# Side-chain replacements in a minibinder against a bacterial MIP18 family-like protein

This site on a bacterial MIP18 family-like domain-containing protein poses a mixed chemical problem. Its helices display several acidic side chains alongside an arginine and a leucine, while its loops add tyrosine, proline and methionine. A binder has to cover nonpolar surface while leaving the charges paired or solvated.

Target sequence: MSDEAHTGDGPVEGTPLIKPSSTGHPLHEAVVEACRTVYDPEIPVNIYDLGLVYTIEISDDNAVRVIMTLTAPGCPVAGDMPGWVADAIEPLPGVKQVDVDLTWNPPWGMEMMSDEARLELGFM

Starting 78-residue minibinder: SLQRLLKRKKKLAKILRKKYFKARAEFNRKVRARKAAPGPPDEAEVARDVRENIAAHYEYRGILRAIVALIKRIEALQ

Structure prediction before any mutation:
């Protein structure tokens, strides 16, 4: 638990339950913005604002690893989302390699959504 | 009033969402076409397409963030 976890800047990118995200890397913001262009096939909100991206790791060699989840395990089209995330990140200038891994821990819940996502879904 | 401003920003958000989803659909078509084409893609064209898609989303996200901030301001006054 960090006393800086809630600085008022909106949702925490990634979760500490798997690995802390590296936010100091020069490519970090571009990777986040790329994730914001990837949409869930059933919920019309991008996967980053839904809280589906748990961790972004970027090495000094510009290899990107994303750890993410899905809103529900039963949707066969949703299983394609890791590939869609990789497709969004791979063309970014400077990116050398992208690996996107699924996790089910912690399970996703609606509390992980950003305020922007809540607004888009009518909860605000 | 803040409520009138909120209403106007929500109208703009609907316009910007439609604009962004058009740009996103065009970008996705280009990605599919490049994957189907033989040979390596033109890196300058890919970079331009990525930049345009992100910029279009950035504009839309900007209005969403402004609306969230305004809603929170209104709630704090209650």

All structures and outcomes here are computed predictions, and none is measured.

The binder's first helix meets target Thr37, Tyr39, Pro44, Asp87 and Glu120. Its second runs from target Pro91, past Glu33 and Arg36, to the stretch between Asp115 and Met124. Each candidate makes replacements in the best design so far and is compared with it.

1. Bottom line on R61K: much poorer predicted binding. Binder Arg61, in the second helix, lies against target Arg36 despite their like charges, and lysine does the same. Binder Arg65 now also sits near that arginine, so added repulsion may contribute. Arg61 stays.

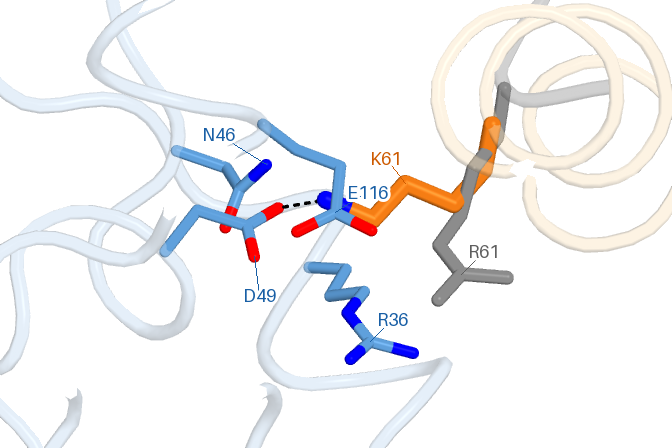
R61K, with the old side chain in gray, the new one in orange, and target Arg36, Asn46, Asp49 and Glu116 in blue. In every panel, a dashed line is a polar contact in that particular model; some don't hold up in repeat predictions, and the text doesn't count them.

2. Binding to the target under H57Y is predicted to be severely impaired. Either ring at this second-helix position rests on target Arg36. With tyrosine, however, binder Arg17 loses its salt bridge to target Glu120 and binder Ile54 leaves target Glu33, suggesting that the larger ring shifts the fit. His57 is kept.

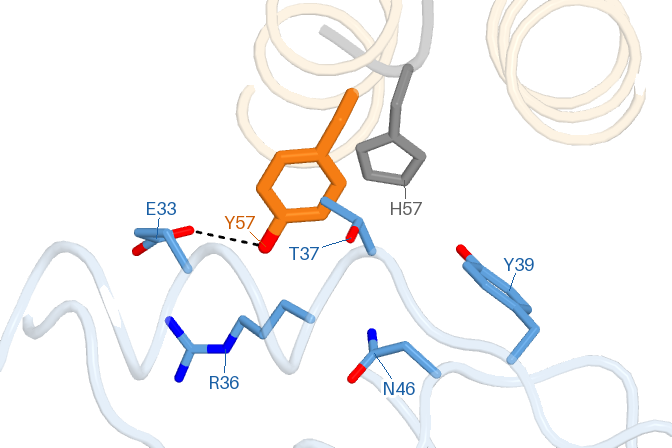
H57Y beside target Glu33, Arg36, Thr37 and Tyr39.

3. Against the target, the I71V form is modelled to perform on a par with the best design so far. Valine is one carbon smaller but still reaches target Met124 from late in the second helix, which may be why little changes. The replacement is not carried forward.

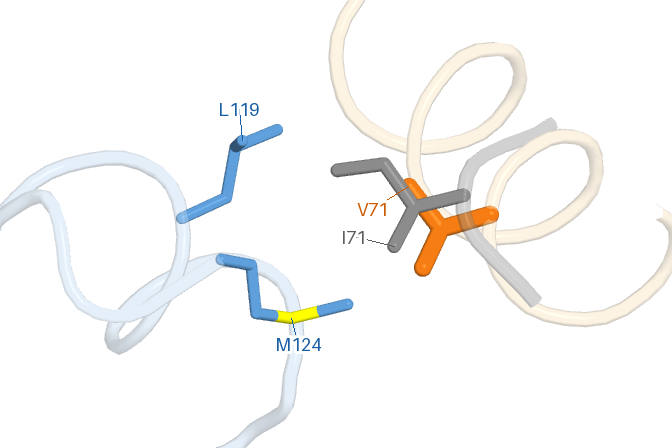
I71V with target Leu119 and Met124.

4. Within the binder, the V31F change increases predicted affinity for the target. Val31, in the first helix, has no lasting target contact, whereas phenylalanine lies against target Asp87. The ring probably spans a gap that valine cannot, adding contact surface. This becomes the best design so far.

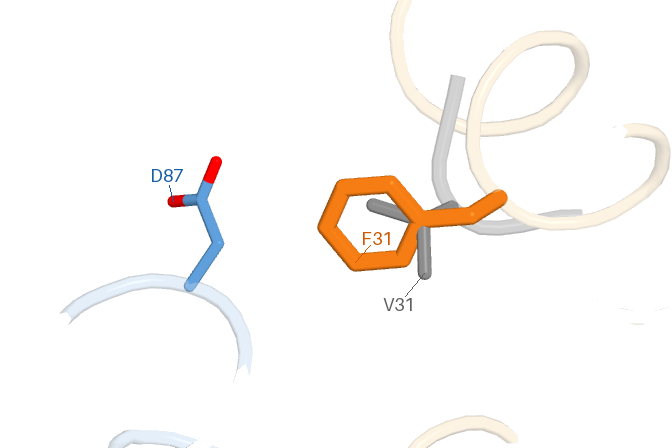
V31F opposite target Asp87.

5. Bottom line on I67L with I71V: far poorer computed binding. The two second-helix isoleucines touch target Leu119 and Met124, respectively, but the candidate cannot be placed reliably on the target. Since I71V alone makes little difference in candidate 3, suspicion falls on the altered branching at position 67, or on the combination. Both isoleucines stay.

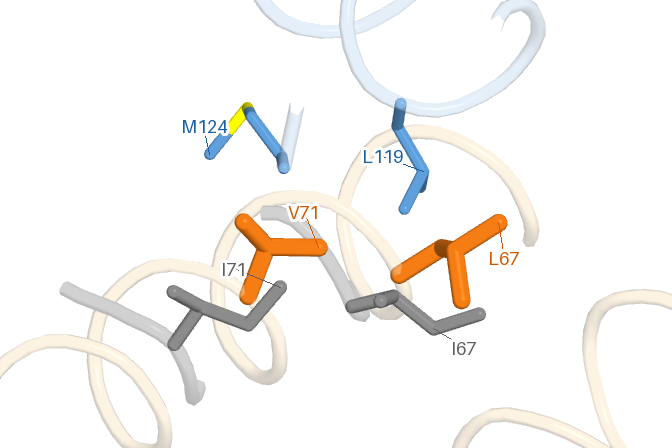
I67L and I71V, laid onto the earlier design's pose, with target Leu119 and Met124.

6. Binding under V68R is expected to be greatly impaired. Binder Val68, in the second helix, nestles among target Asp115, Glu116, Leu119 and Met124. Arginine could in principle pair with the acids, yet no trustworthy bound arrangement emerges. A long, charged side chain probably cannot fit where the compact valine sits. Val68 is retained.

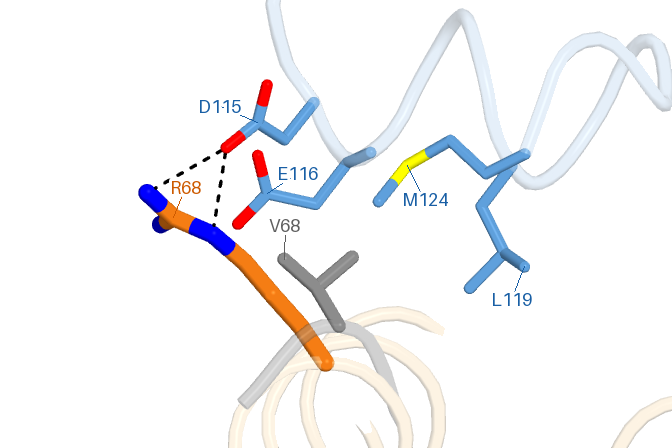
V68R among target Asp115, Glu116, Leu119 and Met124.

7. The form carrying V50L and L64Y is predicted to perform far worse than the best design so far. In the second helix, Val50 meets target Pro91, and Leu64 meets target Glu116, Leu119 and Glu120. Enlarging both leaves the binder's placement uncertain. Crowding is plausible, though neither replacement can be singled out, and both are dropped.

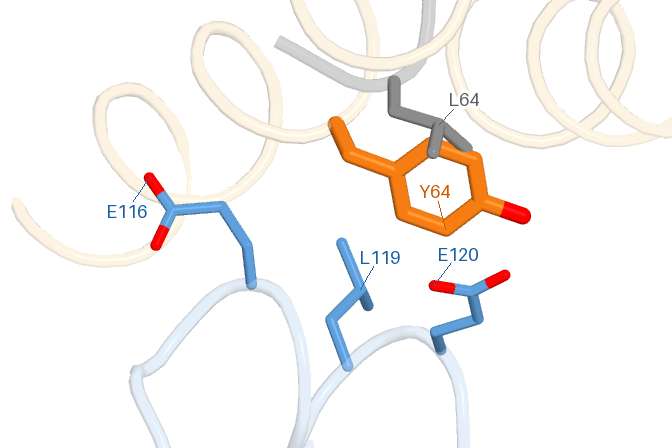
L64Y with target Glu116, Leu119 and Glu120.

8. The R24M change sharply decreases the binder's modelled affinity. From the first helix, Arg24 lies on target Tyr39 and hydrogen-bonds to the backbone of target Thr37. Methionine keeps the tyrosine contact but has no side-chain donor, so the missing hydrogen bond is the likely cost. Arg24 stays.

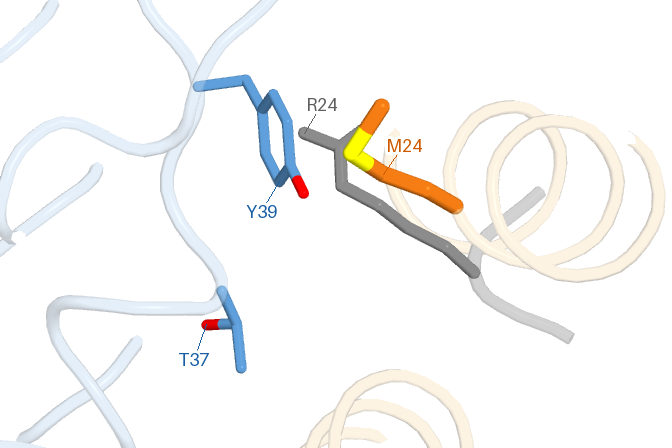
R24M beside target Thr37 and Tyr39.

9. Bottom line on L64H: much poorer expected binding. Binder Leu64 lies against target Leu119 and the flanking Glu116 and Glu120, while the histidine candidate has no dependable bound position. A flat, polar ring presumably matches this surface less well than a branched hydrocarbon does. Leu64 is kept.

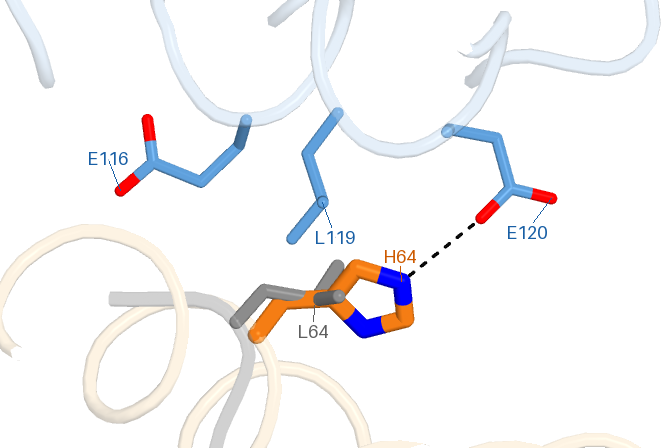
L64H facing target Glu116, Leu119 and Glu120.

10. Predicted binding under A47Q with R65K, both in the second helix, is heavily impaired. Binder Ala47 only grazes target Pro91, whereas glutamine hydrogen-bonds to that residue's backbone and touches target Pro93. Binder Lys65 keeps the arginine's contact with target Glu116, and binder Arg61 gains a salt bridge to the same acid. These apparently favorable contacts do not explain the loss. Neither replacement is kept.

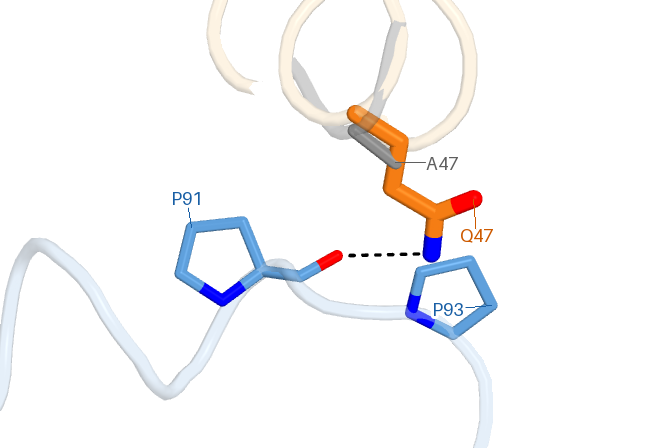
A47Q near target Pro91 and Pro93.

11. Against the target, the L64N form is computed to perform far worse than the best design so far. Asparagine still touches target Leu119 but gives up target Glu116 and Glu120. Binder Ile54 also leaves target Glu33, although binder Arg61 pairs with target Glu116. With candidate 9, this suggests that position 64 needs leucine's nonpolar shape, and leucine remains.

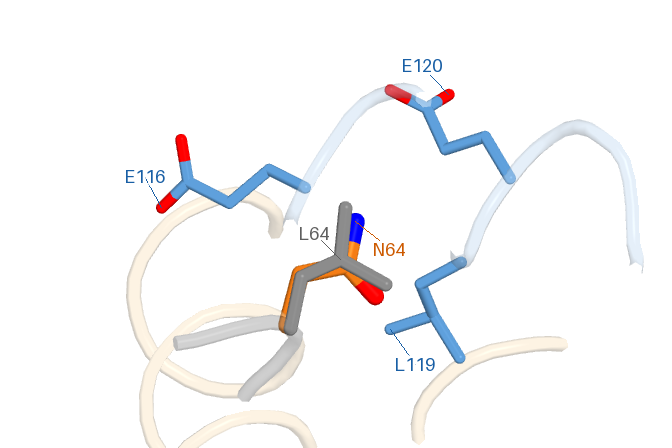
L64N alongside target Glu116, Leu119 and Glu120.

12. Together, R51M and Y60K greatly decrease predicted affinity. In the second helix, Arg51 merely brushes target Pro93, while Tyr60 both lies against target Glu120 and hydrogen-bonds to it. The candidate yields no reliable complex. Losing the tyrosine seems the likelier cause, but this pair cannot establish that. Neither replacement is adopted.

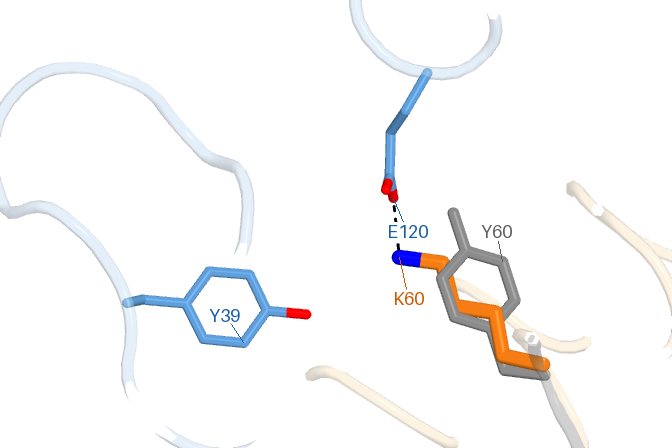
Y60K with target Tyr39 and Glu120.

13. Bottom line on I54Y with K72R: poorer modelled binding. Binder Ile54, in the second helix, touches target Glu33 and Ala34; tyrosine touches target Glu33 and Thr37 and hydrogen-bonds to the Ala34 backbone. Binder Arg72 preserves the lysine's salt bridge to target Asp115. Polar contacts form elsewhere, but binder Leu64 loses target Glu116 and Leu119, which may outweigh them. The two effects cannot be separated, and both replacements are dropped.

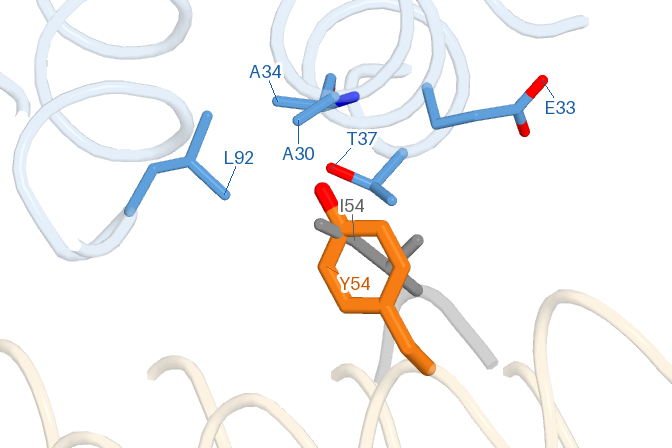
I54Y among target Ala30, Glu33, Ala34, Thr37 and Leu92.

14. Binding to the target under Y20M with R51A is predicted to improve. Methionine takes over the first-helix tyrosine's contact with target Tyr39, and alanine gives up the arginine's marginal contact with target Pro93. Binder His57 shifts from target Arg36 to Thr37. Flexible methionine may let the helices settle differently, but neither replacement is tested alone. Both enter the best design so far.

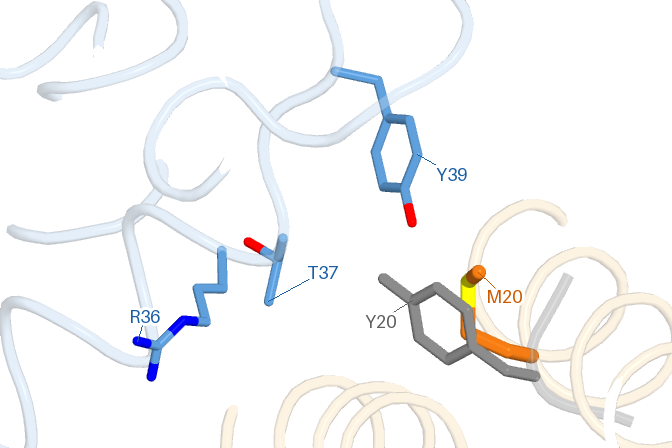
Y20M near target Arg36, Thr37 and Tyr39.

15. The Y60K form is expected to perform far worse than the best design so far. Lysine could offer target Glu120 a complementary charge, yet the binder can no longer be positioned with confidence. With the replacement now isolated, it appears that charge cannot substitute for the ring and hydroxyl that binder Tyr60 presents to this glutamate. Tyr60 stays.

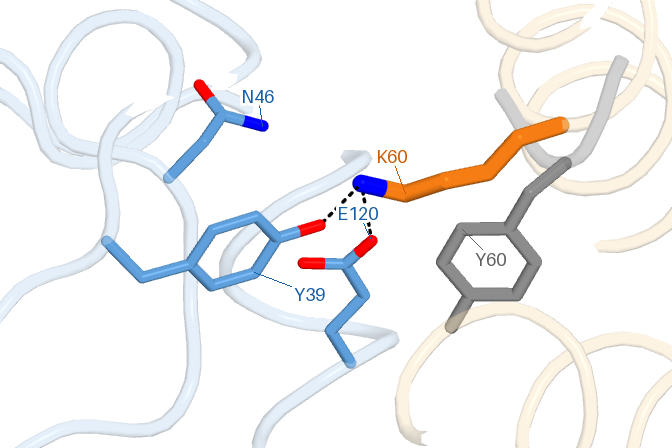
Y60K beside target Tyr39, Asn46 and Glu120.

16. Within the binder, the Y58N change increases computed affinity. Tyr58, in the second helix, by now only skims target Glu33, whereas asparagine hydrogen-bonds to it. The short amide apparently suits this carboxylate well enough to offset two losses: the salt bridge from binder Arg61 to target Asp49, and the contact of binder Leu64 with target Leu119. The replacement is kept.

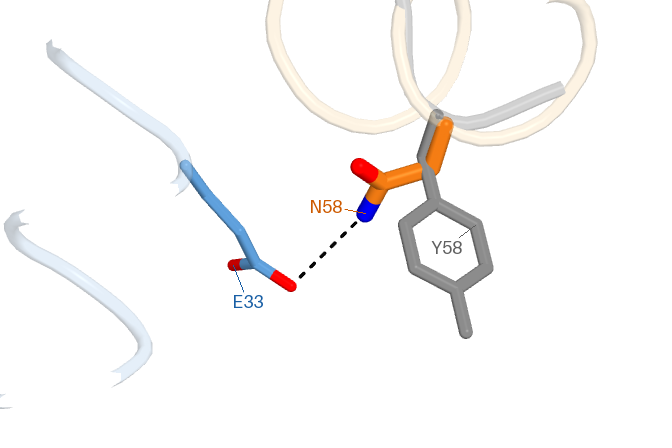
Y58N opposite target Glu33.

The best design overall is candidate 16, which carries Y20M, V31F, R51A and Y58N. It is predicted to bind far better than the starting design, and its interface is modelled with confidence.

Final sequence: SLQRLLKRKKKLAKILRKKMFKARAEFNRKFRARKAAPGPPDEAEVARDVAENIAAHNEYRGILRAIVALIKRIEALQ

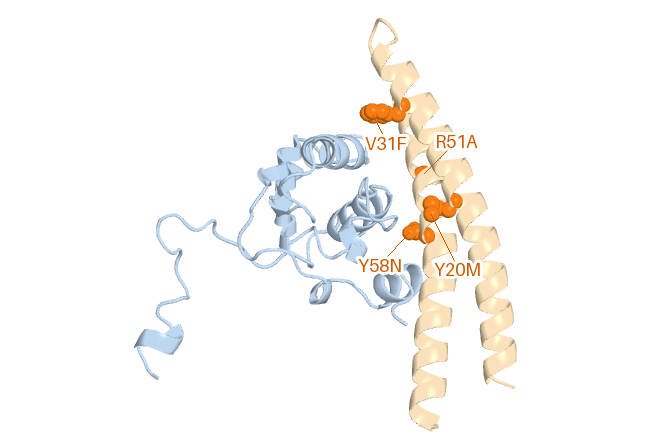
The whole final complex, with the target in pale blue, the binder in pale orange and side chains that differ from the start as orange spheres.

Along the binder's first helix, the predictions favor arginine at position 24, donating a hydrogen bond to the target backbone, and phenylalanine at 31, reaching target Asp87. Methionine at 20 is favored jointly with alanine at 51 on the second helix. Binder Arg17 and Phe21 also contact the target, though neither is varied.

Along the second helix, the predictions favor aliphatic side chains at Leu64, Ile67, Val68 and Ile71, covering the target from Asp115 to Met124, with valine tolerated at 71 on its own. They also favor neutral hydrogen-bond donors, binder Tyr60 and Asn58, for target Glu120 and Glu33, respectively, along with keeping binder His57 and Arg61. Binder Lys72 supplies a salt bridge to target Asp115. The predictions disfavor polar side chains at 64, tyrosine at 57, lysine at 60 or 61, and arginine at 68: on this acidic surface, fit appears to matter more than added positive charge.